# A nanobody against a plant UTP--glucose-1-phosphate uridylyltransferase

The surface this nanobody covered lies near the N-terminus of the target chain, where a short strand leads through a loop into a helix bearing exposed hydrophobic side chains. The target was UTP--glucose-1-phosphate uridylyltransferase from Pentapetalae, possibly just one domain of the enzyme. The structures and binding effects described here all came from prediction, so they are plausible estimates rather than measurements.

Target sequence: MINLGSEFEKISDFLSRFRSIPSIIELDSLTVRGDVWFGENITLKGRVSIAAKPGMKLEIPDGVVIENKDISEAVDM

Starting nanobody: QVQLQESGGGLVQAGGSLRLSCAASGSISSINAVGWYRQAPGKQREFVAISILGSTNYAGSVKGRFTISRDNAKNTVYLQMNSLEPEDTAVYYCNVGYDSREYWGQGTQVTVSA

In silico complex, binder last:
């Protein structure tokens, strides 16, 4: 199950904020909130929650694998 | 190349229902994002509903009344509109993200009379 926030109300915003479609083959759930930008070749597994802090931009680096994590800033990765 | 054709608009009384269709032409094996937008005369185009990777979101003014859906076998996107109100009167446009490109339909008029 994937739940995206209001930052994805335009398809152009989806296309710009996801440089490529992440691998979600092993994903159980994803929640995205706030100003989050995804790089290329990202893999998401299990239960993932990504929430940018208010007023901050959170960039998910190319090639990362996120598995069963709650991410709110770069150090969480 | 992808072309989109909306249909299903028309005149309906308040409280009524309509289902809009947006048929995509061409070979489409994976559409990752579909959306519906509307533009009333003299106003800016506004967000109505979007589905990205199976996630759905709706404008607050239509939540609970409108439902976005898709029939992959027919390459068609739908917007079911229930409990229609005069303020829903607008030209409705479908929007599809495919192959890293964005495509827009021509629009279909929906008119809701009091």
């Amino acid at each position: 199950m994937i739940n995206l926030g209001s930052e994805f109300e335009k398809i152009s915003d989806f296309l710009s904020r996801f440089r490529s479609i992440p691998s979600i083959i092993e994903l159980d759930s994803l929640t995205v909130r706030g100003d989050v930008w995804f790089g290329e070749n990202i893999t998401l597994k299990g239960r993932v929650s990504i929430a940018a802090k208010p007023g901050m931009k959170l960039e998910i680096p190319d090639g990362v694998v996120i598995e069963n994590k709650d991410i709110s800033e770069a150090v969480d990765m | 190349q992808v072309q989109l054709q909306e249909s299903g608009g028309g005149l309906v009384q308040a409280g009524g229902s309509l289902r809009l269709s947006c048929a995509a032409s061409g070979s489409i094996s994976s559409i990752n994002a579909v959306g519906w937008y509307r533009q009333a005369p003299g106003k800016q185009r506004e967000f109505v509903a979007i589905s990205i990777l199976g996630s759905t979101n709706y404008a607050g003014s239509v939540k609970g009344r409108f439902t976005i859906s898709r029939d992959n076998a027919k390459n068609t996107v739908y917007l079911q509109m229930n409990s229609l109100e005069p303020e829903d009167t607008a030209v409705y446009y479908c929007n599809v993200g495919y192959d890293s490109r964005e495509y827009w339909g021509q629009g279909t008029q929906v008119t809701v009379s009091a």

Residues are numbered sequentially along each chain, not by an antibody scheme.

At the start, the binder's CDR1 packed against target Ile11, Phe14 and Ile21, while CDR2 covered the Ile2–Leu4 strand, Glu9–Ile11 and Phe14. CDR3 touched Ile11 and Ser12. From the framework, Tyr37 hydrogen-bonded to the backbone of target Glu9 and Ile11, and Phe47 rested on Glu9. Each trial mutated the best design so far, called the reference, and was compared with it.

## Trial 1: N57Q

N57Q in CDR2 was predicted to be harmless, but no real help. Asn57 had only brushed target Leu4, Gly5, Ser6 and Glu9, whereas the longer glutamine hydrogen-bonded to the backbone of Leu4 and Gly5. Exposed hydrogen bonds often merely replace bonds to water, which may explain the lack of gain. The reference was unchanged.

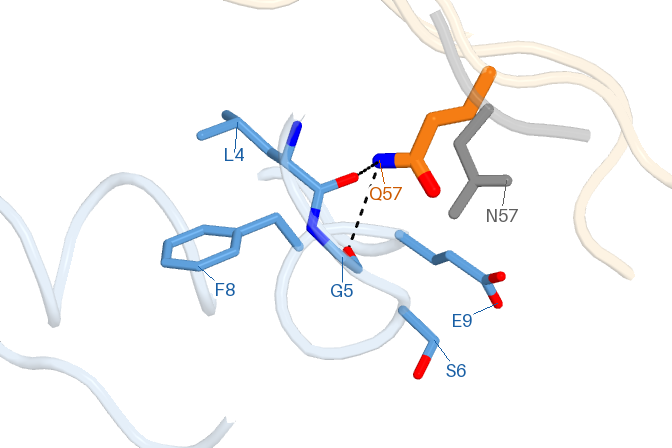
N57Q beside target Leu4, Gly5 and Glu9, with the old side chain gray, the new one orange and the target's residues blue. Only one of the repeated predictions is pictured each time, with dashes for its possible hydrogen bonds; the discussion ignores those that don't recur across predictions.

## Trial 2: S55L

With S55L in CDR2, predicted binding was weaker. Ser55 had packed along target Ile2–Leu4 and hydrogen-bonded to the backbone of Ile2 and Leu4. The variant could not be placed reliably, but leucine may simply have been too bulky so close to the strand. It was dropped.

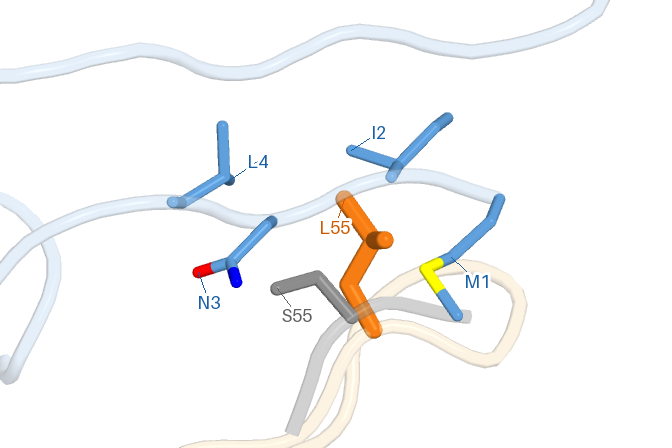
S55L near target Ile2, Asn3 and Leu4, with the variant laid onto the earlier pose.

## Trial 3: G54D and S100R

Together, G54D in CDR2 and S100R in CDR3 outperformed the reference in silico. Asp54 packed against target Ile2, which glycine had hardly reached. Ser100 had grazed target Leu15; arginine packed on it and hydrogen-bonded to the backbone of Leu15 and Phe18. Arginine suits the end of a helix, where free carbonyls can accept its hydrogen bonds, although neither mutation was tested alone. Both were carried forward.

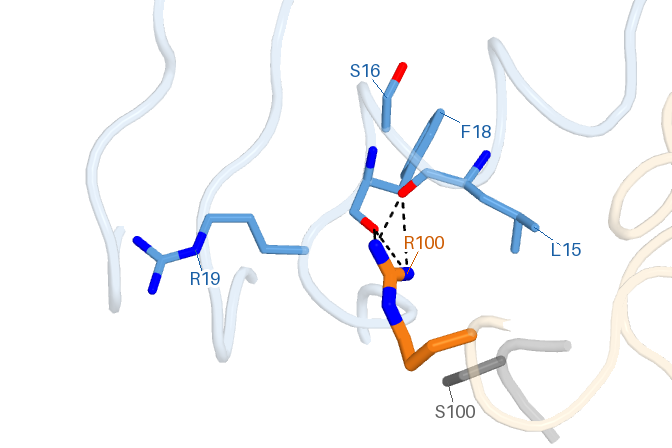
S100R with target Leu15, Phe18 and Arg19.

## Trial 4: I31K, N57D and Y98L

The combination of I31K, N57D and Y98L was expected to hurt badly. Ile31 in CDR1 and Tyr98 in CDR3 had made no consistent target contact, while Asn57 in this reference hydrogen-bonded to the backbone of target Leu4. Aspartate lacks asparagine's hydrogen-bond donor, but with three changes and no dependable pose, the cause remained open. None was kept.

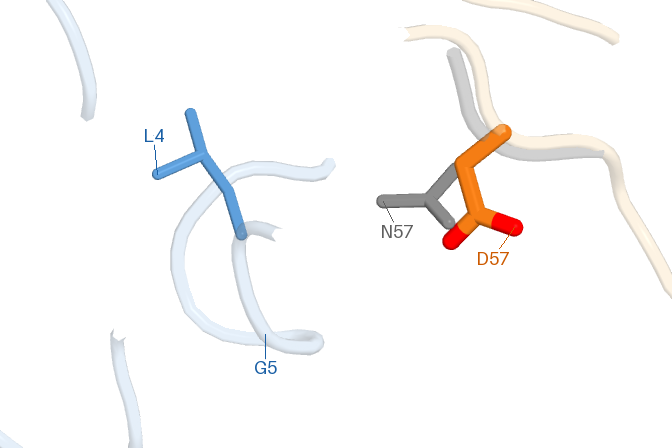
N57D near target Leu4 and Gly5, with the variant overlaid on the earlier pose.

## Trial 5: G97A

The modelled interface improved with G97A in CDR3. Glycine had barely met target Ile11, whereas alanine packed on Phe14 and Leu15, although binder Ala33 lost its packing on Ile11. The added methyl probably filled a small gap against the helix's hydrophobic face, and may also have steadied the loop. This became the reference.

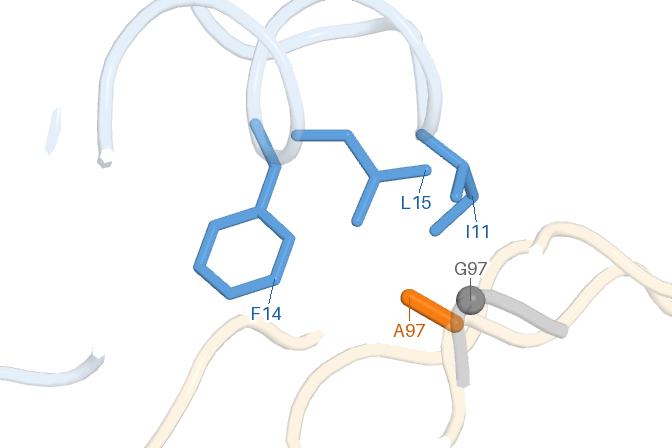
G97A against target Ile11, Phe14 and Leu15.

## Trial 6: S55G and V96M

S55G in CDR2, paired with V96M in CDR3, was predicted to be helpful. The contacts did not explain why. Gly55 gave up serine's hydrogen bonds and packing at target Ile2 and Leu4, retaining only a light touch on Ile2, and Met96 grazed target Ile11 just as valine had. Those hydrogen bonds were apparently dispensable here. Both mutations stayed.

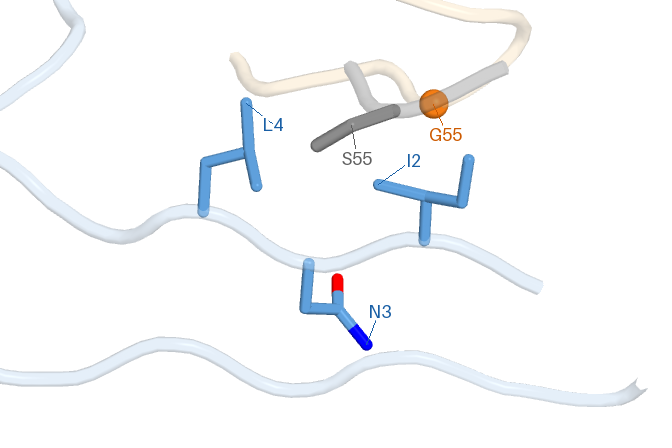
S55G alongside target Ile2, Asn3 and Leu4.

## Trial 7: I50N and R100F

Predicted binding was much weaker with I50N in CDR2 and R100F in CDR3. Ile50 had packed on target Glu9 and Ile11, and Arg100 had bonded to the backbone of Leu15 and Phe18. No reliable pose emerged. A polar residue on a hydrophobic contact, or a ring unable to replace arginine's hydrogen bonds, could each have been responsible. The pair was discarded.

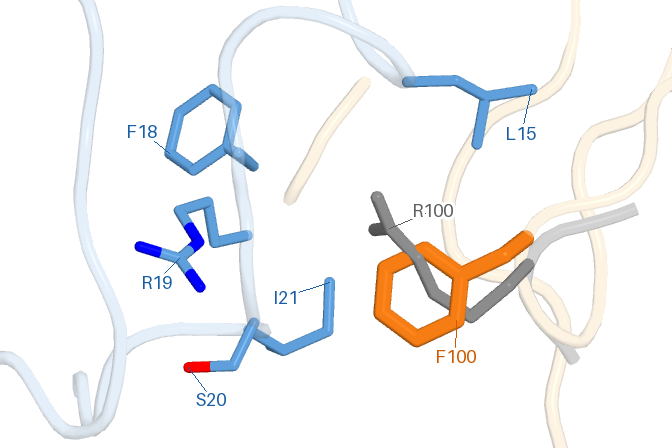
R100F near target Leu15, Phe18 and Arg19, with the variant superposed on the earlier pose.

## Trial 8: N57D and A97G

Combining N57D with the reversion A97G made the modelled interface deteriorate sharply. Asn57 had skimmed target Gly5 and Glu9; aspartate put a negative charge beside Glu9. Gly97 lost alanine's packing on target Phe14 and Leu15. Elsewhere, binder Ala33 regained Ile11 and Arg100 packed on Arg19, while Glu102 lost Ile11. Charge repulsion and the missing methyl plausibly both contributed, and the reference stood.

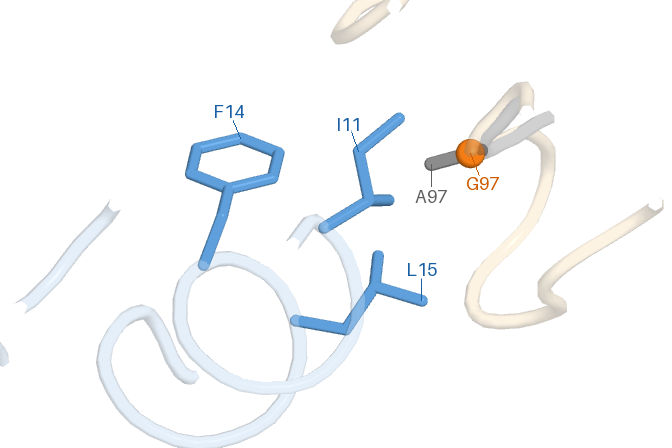
A97G facing target Ile11, Phe14 and Leu15.

## Trial 9: N32M and N57G

The variant with N32M in CDR1 and N57G in CDR2 underperformed severely in silico. Asn32 had packed on target Phe14 and Ile21, while Asn57 lay lightly against Gly5 and Glu9. Methionine might have crowded its site, or glycine loosened CDR2, but the pose was too uncertain to tell. Neither was retained.

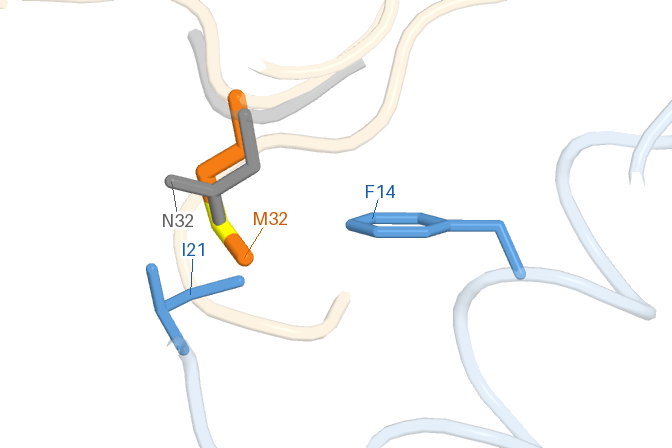
N32M with target Phe14 and Ile21.

## Trial 10: I50L

I50L alone was predicted to be very harmful. Leucine packed on target Glu9 and Ile11 just as isoleucine had, while binder Ala33 gained Ile11 and Ala97 lost Phe14. These small shifts hardly explained so large a loss. The site may have needed isoleucine's β-branched shape as well as its hydrophobicity. Ile50 remained.

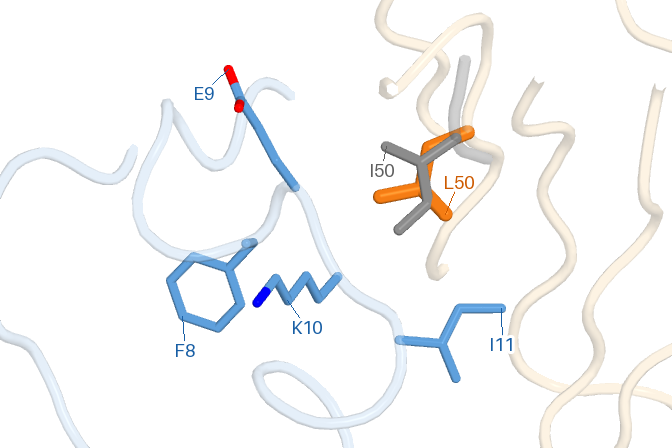
I50L next to target Glu9, Lys10 and Ile11.

## Trial 11: L53N and G55S

Two CDR2 mutations, L53N and G55S, were expected to hurt considerably. Leu53 had packed on target Phe18 and Pro22, and Gly55 had just touched Ile2. The variant had no trustworthy pose. Since earlier designs had accommodated Ser55, a polar asparagine on that hydrophobic patch seemed the likelier cause, though it was not isolated. Both were set aside.

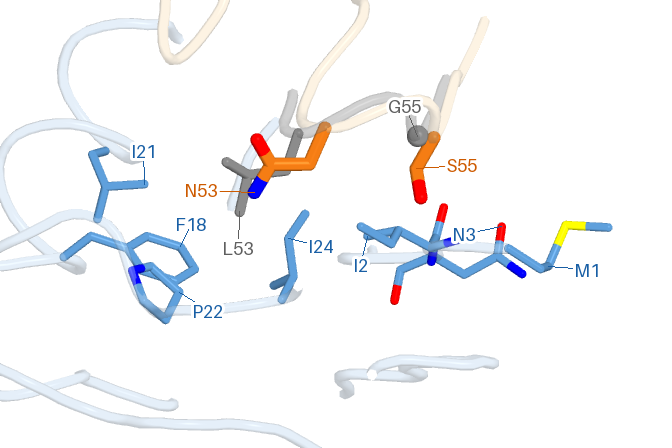
L53N and G55S near target Ile2, Phe18 and Pro22, with the variant laid onto the earlier pose.

## Trial 12: V34A and R100Y

V34A in CDR1 with R100Y in CDR3 left predicted binding far weaker. Ala34, like valine, scarcely touched target Ile11. Tyr100 abandoned arginine's contacts with target Leu15 and Phe18, instead packing on Arg19 and Ser20 and hydrogen-bonding to the Arg19 backbone. That may have been a poor exchange, although shrinking the inward-facing residue 34 could also have unsettled the nanobody. The reference was kept.

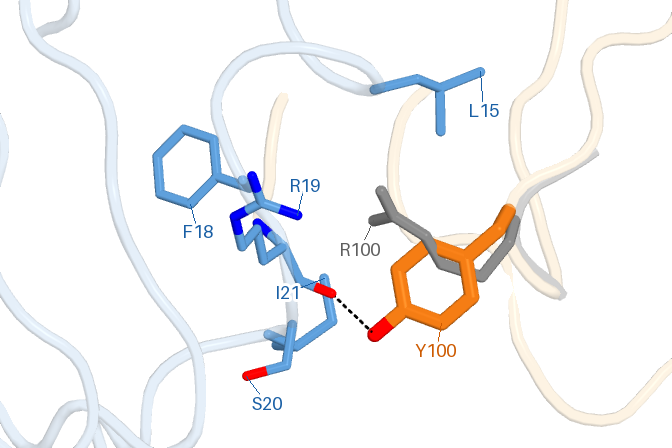
R100Y among target Leu15, Phe18, Arg19 and Ser20.

## Trial 13: S29A, V34T and D99S

S29A and V34T in CDR1, with D99S in CDR3, were expected to help. Positions 29 and 99 made no steady target contact before or after, and Thr34 brushed target Ile11 as valine had. Binder Ala33 regained Ile11 while Ala97 lost Phe14, but the same exchange had accompanied I50L, so the contacts offered no clear explanation. All three mutations entered the reference.

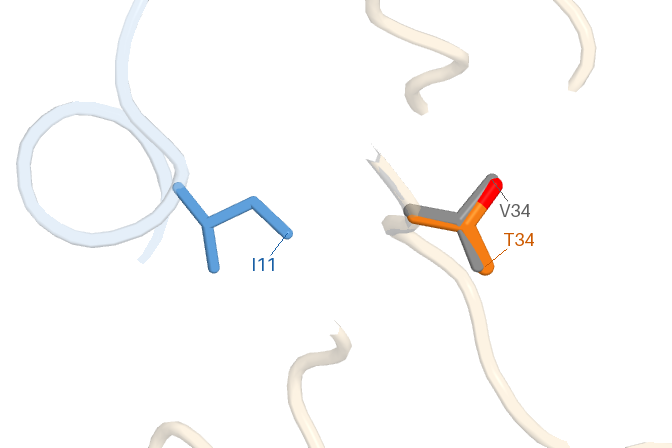
V34T beside target Ile11.

## Trial 14: L53Y

The modelled interface deteriorated greatly with L53Y in CDR2. Leucine had packed on target Pro22, whereas tyrosine lay against Ile2, Phe14 and Ile24. Binder Asp54 gained backbone hydrogen bonds to target Met1 and Ile2, but Asn32 lost Ile21 and Ile50 lost Lys10. The larger ring probably shifted the binder, making new contacts at the expense of a better fit. Leu53 stayed.

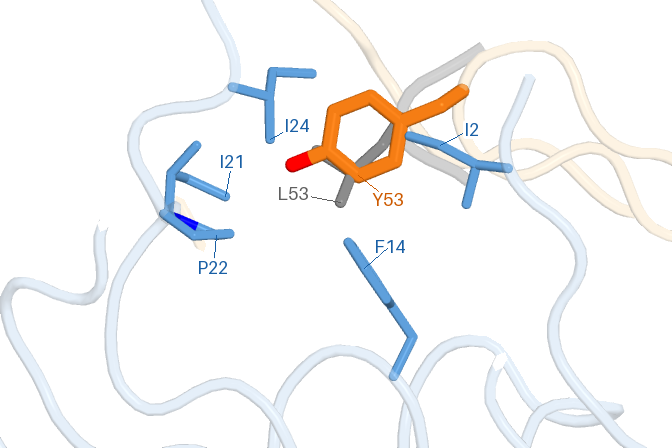
L53Y with target Ile2, Phe14, Pro22 and Ile24.

## Trial 15: N32I and I52L

N32I in CDR1 and I52L in CDR2 performed about as well as the reference in silico. Ile32 added target Phe14 to asparagine's contact with Ile21, and Leu52 added Phe8 to isoleucine's contacts with Leu4 and Phe14. Binder Leu53 moved from Pro22 to Phe14 and Phe18. The extra hydrophobic contact brought no net predicted gain, so the pair was not adopted.

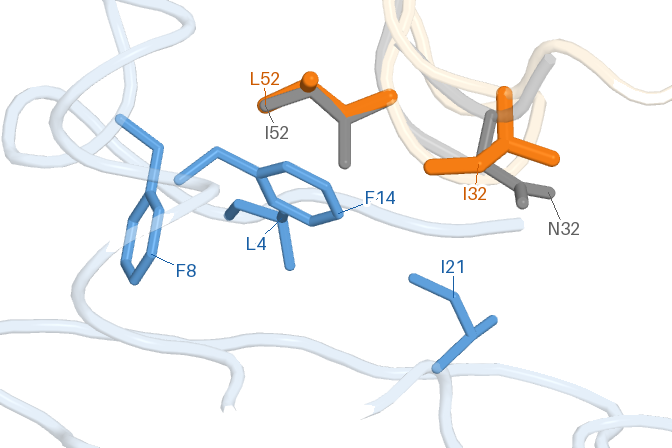
N32I and I52L against target Leu4, Phe8, Phe14 and Ile21.

## Trial 16: D54G and N95D

Predicted binding was stronger with the CDR2 reversion D54G and N95D in CDR3. Position 54 had no steady target contact as either residue, and Asp95 packed on target Ile11 as asparagine had. Binder Leu53, however, gained packing on Phe14 and Phe18. Glycine may have let CDR2 settle onto these rings, though the two mutations were not separated. Both were kept.

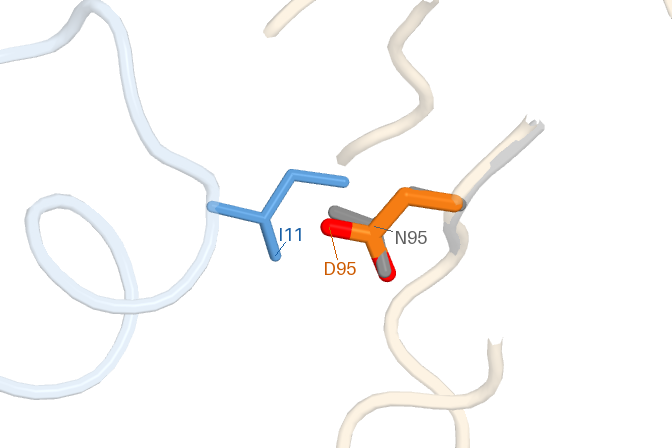
N95D next to target Ile11.

## The final design

Trial 16 gave the best design, which far outperformed the start in silico and had a confidently predicted interface. It carried S29A, V34T, S55G, N95D, V96M, G97A, D99S and S100R.

Final nanobody: QVQLQESGGGLVQAGGSLRLSCAASGSIASINATGWYRQAPGKQREFVAISILGGTNYAGSVKGRFTISRDNAKNTVYLQMNSLEPEDTAVYYCDMAYSRREYWGQGTQVTVSA

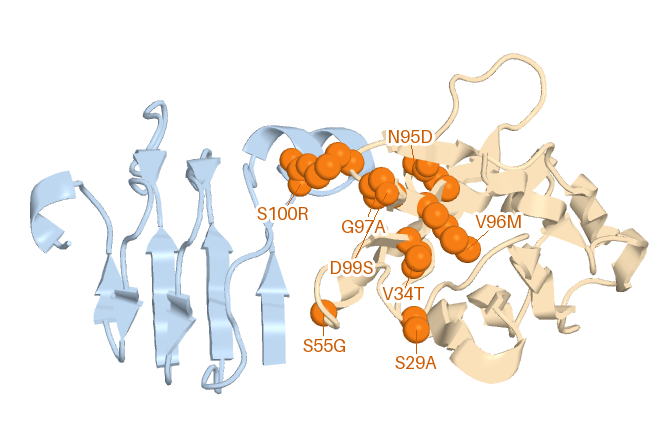
The final complex, with the target pale blue, the binder pale orange and side chains that differ from the start as orange spheres.

## What this target wants from a binder

The predictions favored close-fitting aliphatic side chains over the target's hydrophobic face: binder Ala33 on Ile11 and Phe14, Ile50 on Glu9–Ile11, Ile52 on Leu4 and Phe14, Leu53 on Phe14, Phe18 and Pro22, and Ala97 on Leu15. Single mutations supported isoleucine at 50, leucine at 53 and alanine at 97, whereas positions 32 and 52 tolerated a joint change to isoleucine and leucine.

Around this core, the favored design had Arg100 hydrogen-bonding to the backbone of target Leu15 and Phe18, Tyr37 and Phe47 holding Glu9, and Asp95 and Glu102 against Ile11. Glycines at 54 and 55 suited CDR2, though each arrived with another mutation.

The predictions argued against bulk at 55, tyrosine at 53 and even leucine at 50. From combined mutations, they also cautioned against asparagine at 50 or 53, aromatic residues at 100, and a negative charge at 57 beside target Glu9. Additional contacts alone did not reliably strengthen predicted binding; the shape of each side chain appeared to matter more.